A nanobody against a rhodanese domain-containing protein

The starting design is a 119-residue nanobody that sets all three CDRs and part of its framework against a rhodanese domain-containing protein from the Terrabacteria group. All structures and effects on binding described here are computed, not measured.

Target sequence: MTRTVLFVCEHGAFRSRIAAAYFNAAAPKGWRALSAGRDPQAEVSARLEPLLTGTPAAEHLESDPPRGVAAVLSDRVIAIDCMLDGADLWVTEAQADQALRDEIAERTGELLRELGARHIRTPGPTSMPCL

Starting nanobody: EVQLVESGGGLVQPGGSLRLSCAASGRTSDIYGRGWFRQAPGQEREFVALIGRRNDNTDYSDSAKGRFTISRDNAKNTVYLQMNSLKPEDTGVYFCAAYVRGPRTKQYWGQGTQVTVSS

Folding the sequences together gives this model.
């Protein structure tokens, strides 16, 4: 049975998709991630695909338009830079897109270690410490 | 752990302004987010505003947008809520919150400060 981590940001178009892509690139057996928006916009951010090009996450970008939180049954909910009842909260510090991507990748790696991704090692430019 | 102390509440007429403060002490280096919530009598506590470590990383409830501004002074370990154009429906106890980094989100609450908007 596959368990789902739902990453949520305000519009479901950028931050949450970065997190979901990095999660799915290294997801342990029985886990997957999806993204959602608290107030989903119509299309993903145009900045997203270029930002992930050349990273381990590039092949794991979701193709679907942004979805609402209620569209997904999940086992763990993480809200990024927005308040959502019942979610763990991630608040980012970085402003520039590459630094923000790397910050989210690092936080996602911490989650993967918590969920038991110790058998899957994905070397990344700056984002994935061993262990 | 983390202790939070709110101040600045009071009685104000509709259309008036108040500035709330929340000073943090204890293990404040682990705090990555601060927020304000409010609770009117007989209602659940509701979100008002959230701020990260930077002043430009904020989130607001719909009722707060355009009227309230959350900000922080890192040197004083204090966050503020500037409330303008106050309405009677803003009346309630305002609580500040701090979010501490860990495997799961953990939050700490202050004691609350009363805001009453009445003519």
């Amino acid at each position: 049975m596959t368990r789902t981590v739902l990453f949520v940001c305000e519009h479901g178009a950028f931050r949450s998709r970065i997190a979901a892509a990095y999660f799915n690139a290294a997801a342990p057996k029985g886990w997957r991630a999806l993204s959602a928006g608290r107030d989903p916009q119509a299309e993903v951010s145009a900045r997203l695909e270029p930002l992930l090009t050349g990273t381990p996450a590039a092949e794991h970008l979701e193709s679907d338009p942004p979805r609402g939180v209620a569209a997904v049954l999940s086992d763990r909910v993480i809200a990024i830079d927005c308040m959502l009842d019942g979610a763990d909260l991630w608040v980012t510090e970085a402003q520039a897109d590459q630094a923000l991507r790397d910050e989210i990748a690092e936080r996602t790696g911490e989650l993967l270690r918590e969920l038991g991704a110790r058998h899957i090692r994905t070397p990344g430019p700056t984002s994935m410490p061993c262990l | 752990e983390v202790q939070l102390v709110e101040s600045g509440g009071g009685l104000v007429q509709p259309g008036g302004s108040l500035r709330l403060s929340c000073a943090a002490s204890g293990r404040t280096s682990d705090i990555y987010g601060r927020g304000w919530f409010r609770q009117a009598p007989g209602q659940e506590r509701e979100f008002v505003a959230l701020i990260g470590r930077r002043n430009d990383n904020t989130d607001y409830s719909d009722s707060a947008k355009g009227r309230f501004t959350i900000s922080r002074d890192n040197a004083k370990n204090t966050v503020y809520l500037q409330m303008n154009s106050l309405k009677p429906e803003d009346t309630g106890v305002y609580f500040c919150a701090a979010y501490v980094r860990g495997p799961r989100t953990k939050q700490y609450w202050g004691q609350g400060t009363q805001v009453t908007v009445s003519s």

Numbering is sequential along each chain, with no antibody scheme. The binder's Phe37, Phe47, Leu50 and Tyr99 gather around target Met83, and the last two also touch target Leu89. In CDR1, Tyr32 lies against the target strand at Leu89 and Val91. CDR2 meets the target's Arg38, Asp81 and the loop from Thr92 to Gln95, while CDR3 reaches its Arg76 and Asp88.

The first variant, P103V, replaces a CDR3 proline whose backbone hydrogen-bonds to target Arg76. Predicted binding is about the same, so the start remains the running best. The valine touches target Glu114, and binder Arg101 gains a salt bridge to target Glu110 while binder Arg104 loses its bridge to target Asp88. These changes may cancel.

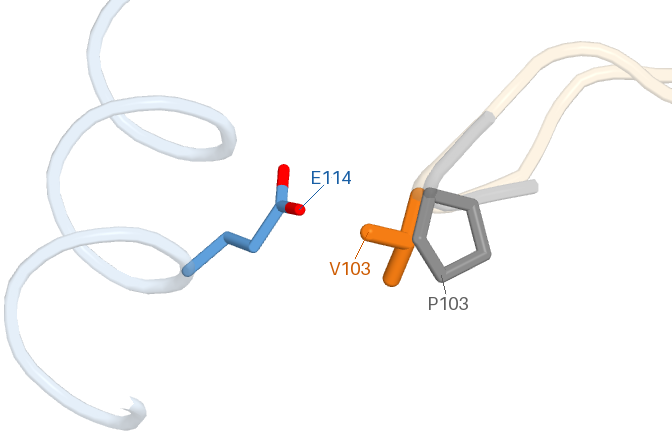
P103V beside target Glu114, with the old side chain gray, the new one orange and target residues blue. Each close-up shows one of several predicted models, with close polar atoms joined by dashes; the text follows the consensus of the predictions, so the two can differ.

R54T+D56K+P103G changes that proline along with CDR2's Arg54, which contacts target Glu93 through Gln95, and Asp56, which hydrogen-bonds to target Gln95. The combination is predicted to impair binding severely. The nanobody cannot be placed reliably. A lost hold on the target loop is plausible, but no single substitution can be blamed.

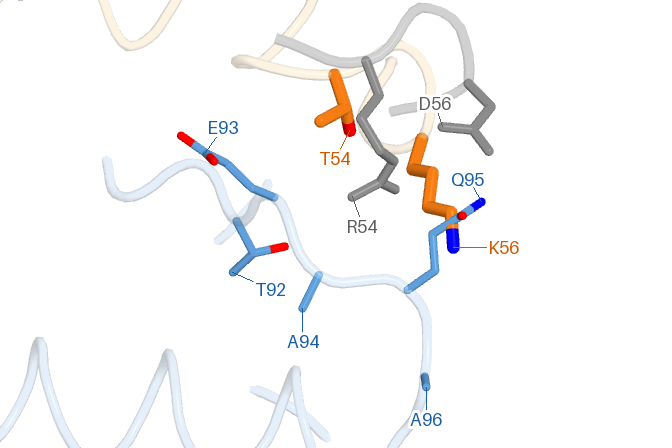
R54T and D56K laid onto the earlier pose, beside target Thr92 through Ala96.

N57S+R101K+P103A replaces Asn57, hydrogen-bonded to target Asp81 and the Thr92 backbone, together with Arg101, near target Arg107, and the same proline. Predicted binding falls far below the running best. Ser57 bonds to target Arg15 instead, while Lys101 and Ala103 find no lasting partner. Losing the links at position 57 may contribute, though contacts elsewhere also disappear.

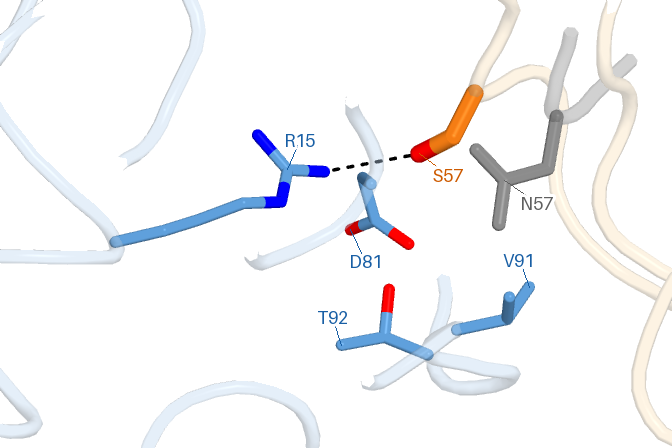
N57S with target Arg15, Asp81, Val91 and Thr92.

In G52S+R54G+Y99L, the outgoing residues are Gly52, which grazes target Val91, Arg54 on the target loop, and Tyr99 against target Met83 and Leu89. This variant is predicted to impair binding. The nanobody shifts, with Ser52 bonding to the target's Thr92 backbone and the Gly54 backbone to its Gln95. Binder Leu99 and Leu50 both miss Met83, which may account for part of the loss.

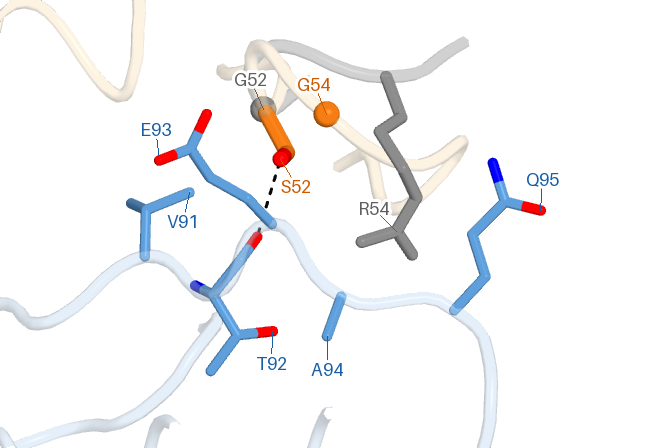
R54G and G52S alongside target Val91 through Gln95.

Y32Q exchanges the CDR1 tyrosine that rests against target Val91 and hydrogen-bonds to the Leu89 backbone. It is predicted to improve binding and becomes the running best, so later variants carry Gln32. The glutamine keeps those contacts and adds hydrogen bonds to the target's Val91 backbone and Arg107. An amide both donates and accepts hydrogen bonds, which probably suits this exposed strand. Binder Arg101 also pairs with target Glu110.

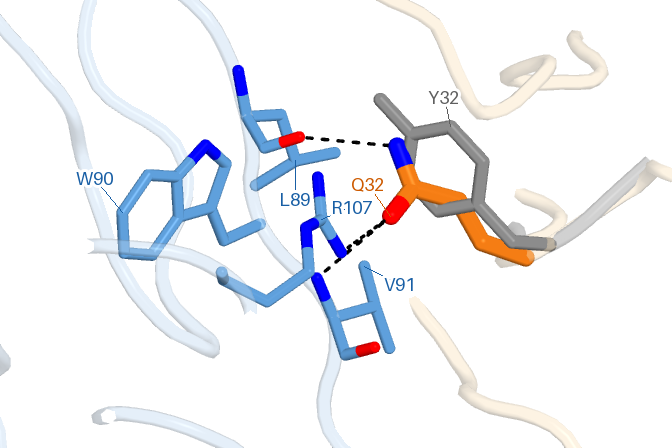
Y32Q with target Leu89, Trp90, Val91 and Arg107.

G52M+D56S+P103N alters the glycine beside target Val91, the aspartate bonded to target Gln95 and the proline at target Arg76. A large loss of binding is predicted, and no dependable pose emerges. Methionine may be too bulky for the space at position 52, although its effect is not isolated.

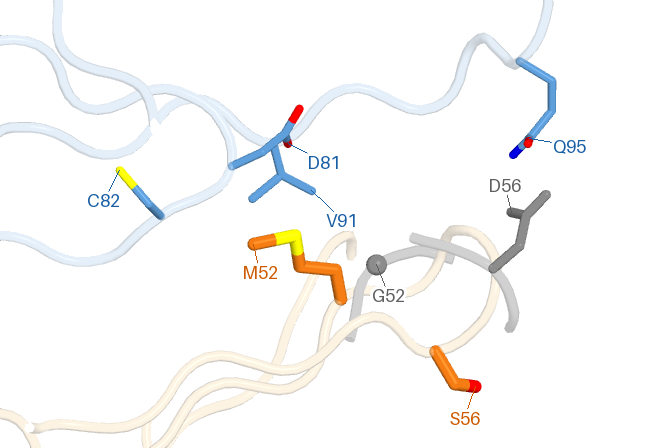
G52M and D56S with target Asp81, Cys82, Val91 and Gln95.

Y99N acts on the CDR3 tyrosine spanning target Met83 and Leu89. This substitution alone is predicted to impair binding greatly, leaving the nanobody's placement uncertain. A short polar side chain probably cannot cover the hydrophobic patch as the ring does.

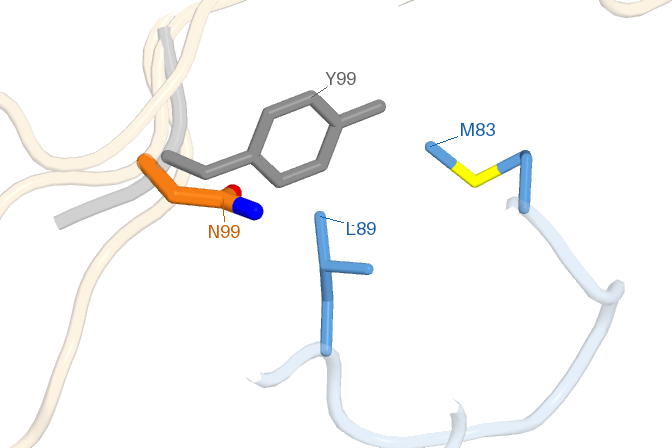
Y99N laid onto the earlier pose, beside target Met83 and Leu89.

R101D reverses the charge of a CDR3 arginine that lies along target Arg107, despite their like charges, and pairs with target Glu110. Binding is predicted to be much weaker. Asp101 does form a salt bridge with Arg107, but gives up the packing and the Glu110 pairing. A short acidic side chain may fit poorly on a helix that also carries glutamates.

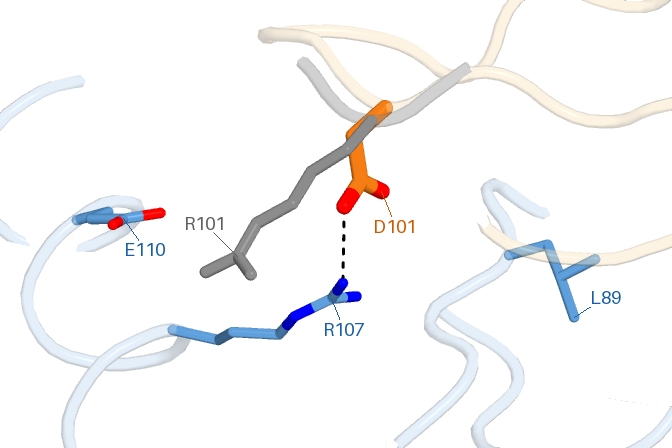
R101D with target Leu89, Arg107 and Glu110.

L50I swaps the CDR2 leucine touching target Met83 and Leu89 for its isomer. The change is predicted to impair binding sharply. Ile50 keeps Met83 but misses Leu89, and binder Asp59 no longer rests against target Cys82. Branching closer to the backbone seems to give the wrong shape for this patch.

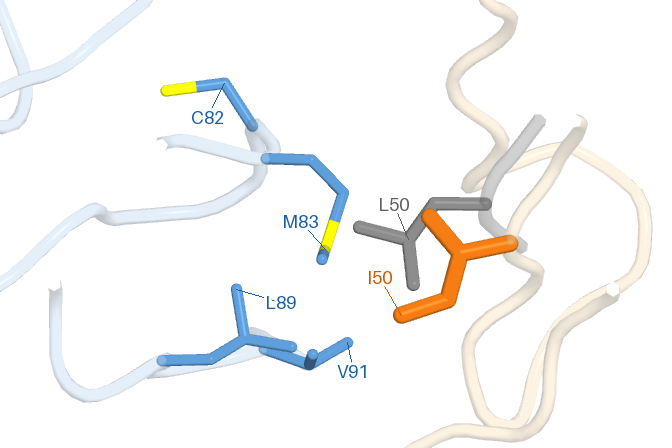
L50I among target Cys82, Met83, Leu89 and Val91.

Y99L, now on its own, replaces the ring over target Met83 and Leu89. It is predicted to impair binding, though less than asparagine does. Leu99 retains only Leu89, suggesting that hydrophobicity does part of the job and the ring's reach does the rest.

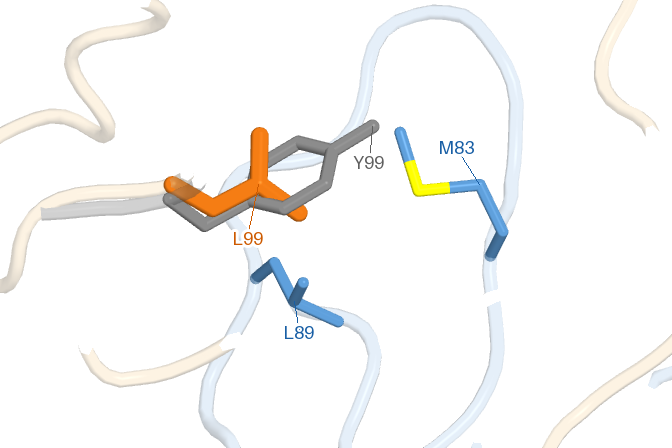
Y99L beside target Met83 and Leu89.

N57R+P103V+Q107T replaces the asparagine bonded to target Asp81 and Thr92, the proline at target Arg76, and binder Gln107, which has no regular target contact. Together they are predicted to improve binding, and all three join Gln32 in the running best. Arg57 forms a salt bridge with Asp81 and hydrogen-bonds to the target's Thr92 and Ala94 backbone, despite nearby target Arg15. Val103 nestles against target Glu110, Leu111 and Glu114, while Thr107 stays unengaged. The arginine is a plausible contributor, since P103V alone changes little in the starting design, but this variant does not separate the three.

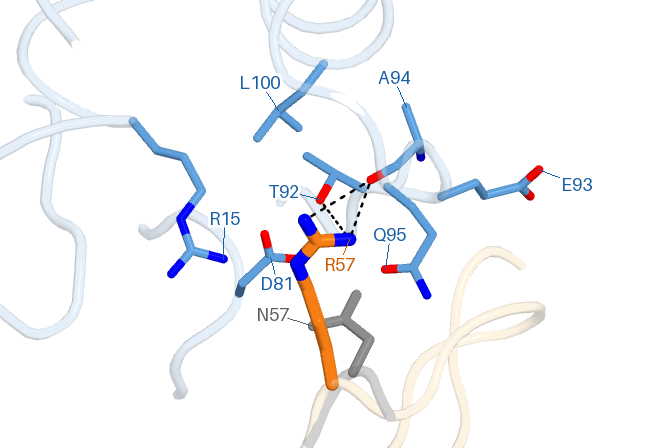
N57R with target Arg15, Asp81, Thr92 and Ala94 among its neighbors.

R101H returns to the arginine that contacts target Arg107 and Glu110. Predicted binding is essentially unchanged, and the running best keeps Arg101. His101 lies against Arg107 without the salt bridge. Taken with R101D, this suggests that packing, or avoiding negative charge, matters more here than positive charge.

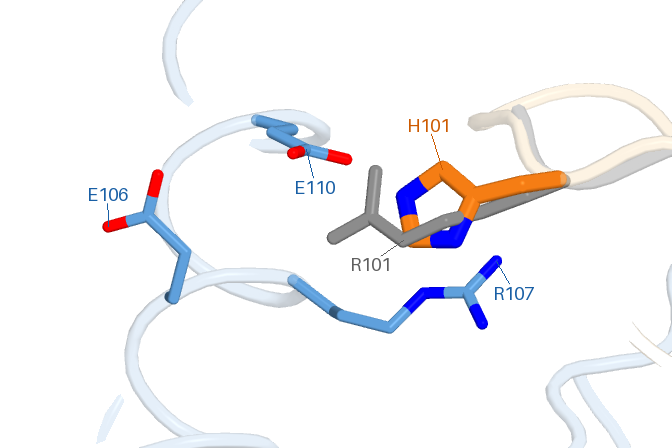
R101H beside target Glu106, Arg107 and Glu110.

G52A+N55V+D56G covers the glycine near target Val91, Asn55, which now touches target Gln95 and bonds to the Thr92 and Glu93 backbone, and Asp56, now without a stable partner. The variant is predicted to leave binding much as it is and is not carried forward. Ala52 only brushes the target, while Val55 leans on Glu93 and Gln95. Binder Arg53 and Arg54 gain backbone hydrogen bonds to Glu93, perhaps offsetting the salt bridge that Arg54 loses.

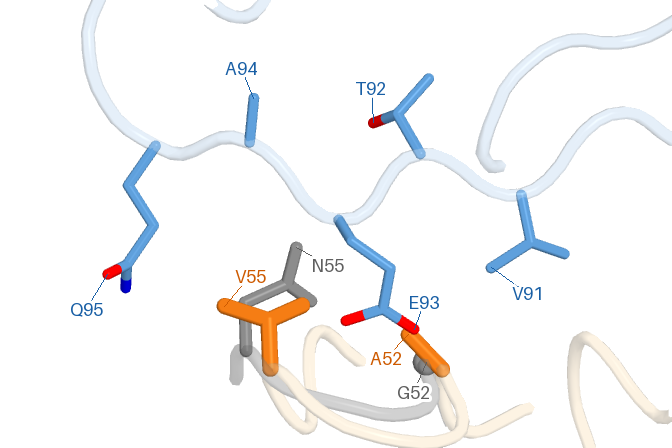
N55V and G52A alongside target Val91 through Gln95.

R57Q replaces the arginine engaging target Asp81, Thr92 and Ala94. Predicted binding drops steeply. Gln57 hydrogen-bonds to Asp81 and the Thr92 backbone, like the original asparagine, but the salt bridge and Ala94 bond are gone, and binder Gln32 loses its hold on the target strand. Arginine's charge and length therefore appear important in this design.

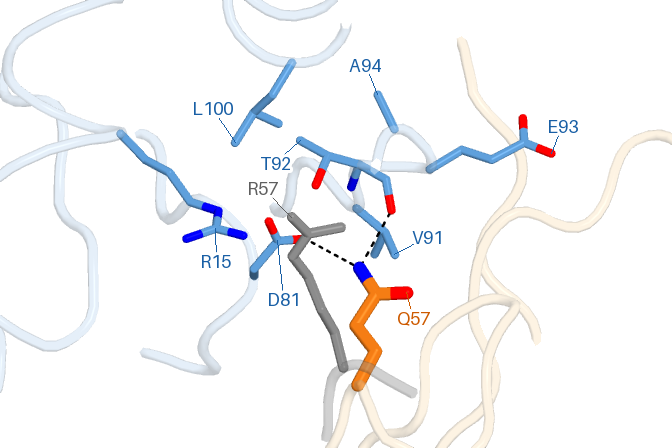
R57Q with nearby target residues including Arg15, Asp81, Thr92 and Ala94.

R104Y changes a CDR3 arginine that pairs with target Asp88 while sitting near target Arg76 and Arg118. No appreciable change in binding is predicted, so Arg104 stays. The tyrosine rests against target Arg76 and Glu114 and hydrogen-bonds to Arg118. These contacts and reduced repulsion may balance the lost salt bridge.

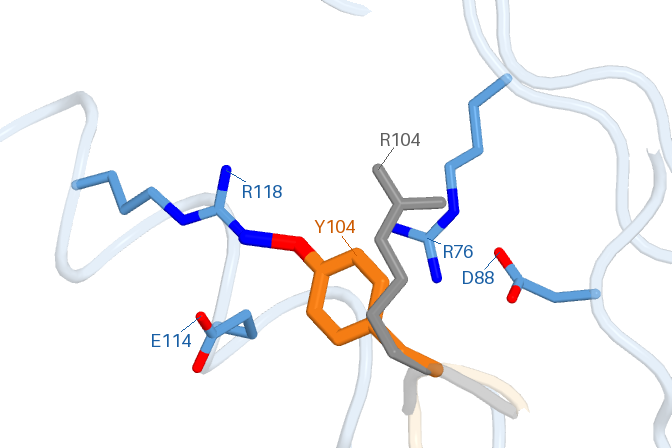
R104Y with target Arg76, Asp88, Glu114 and Arg118.

D59E lengthens a CDR2 aspartate that pairs with the target's Arg38, touches its Cys82 and bonds to its Met83 backbone, close to its Glu10. The substitution is predicted to impair binding heavily. Glu59 keeps the salt bridge but loses Cys82 and Met83, and binder Leu50 parts from target Leu89. The extra methylene probably pushes the carboxylate out of a close fit.

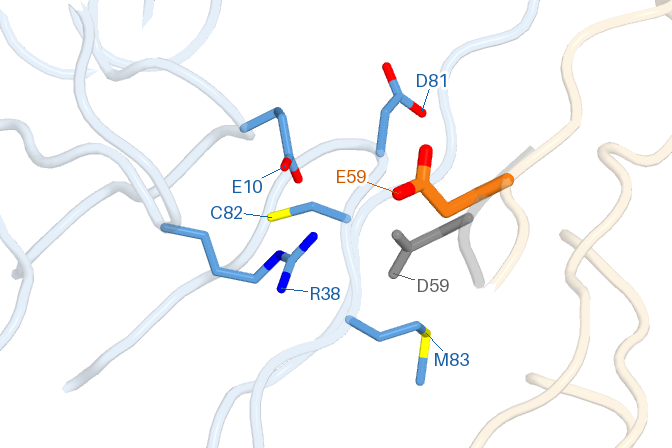
D59E with target Glu10, Arg38, Asp81, Cys82 and Met83.

The best design overall is Y32Q+N57R+P103V+Q107T, which has a confidently modelled interface and is predicted to bind far better than the start.

Final nanobody: EVQLVESGGGLVQPGGSLRLSCAASGRTSDIQGRGWFRQAPGQEREFVALIGRRNDRTDYSDSAKGRFTISRDNAKNTVYLQMNSLKPEDTGVYFCAAYVRGVRTKTYWGQGTQVTVSS

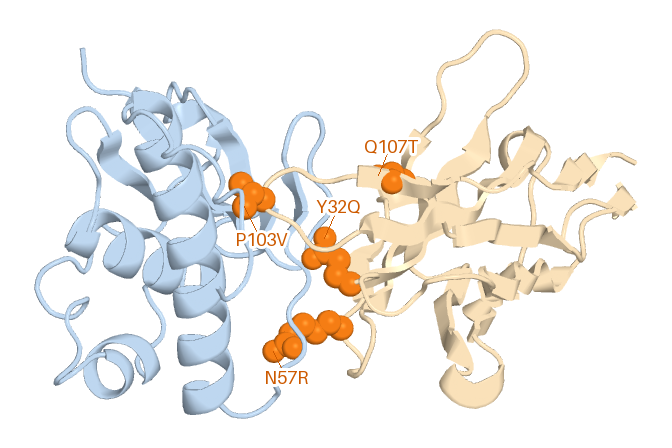
The final complex, with the target pale blue, the binder pale orange and side chains that differ from the start as orange spheres.

The predictions favor a binder that covers target Met83 and Leu89 with well-fitted hydrophobic side chains: leucine at 50 and tyrosine at 99, beside Phe37 and Phe47, which remain untested. Around this core they favor glutamine at 32 for the target strand, arginine at 57 for target Asp81 and the adjacent loop, and a short aspartate at 59 for target Arg38 and the Met83 backbone. There is more freedom at binder positions 101, 103 and 104, where histidine, valine and tyrosine respectively are tolerated, and Ala52, Val55 and Gly56 are tolerated together. The predictions argue against shrinking residue 99, placing aspartate at 101 or trading Arg57 for glutamine. They also warn against assuming that a conservative substitution is safe, since isoleucine at 50 and glutamate at 59 preserve the chemistry yet appear to lose the fit.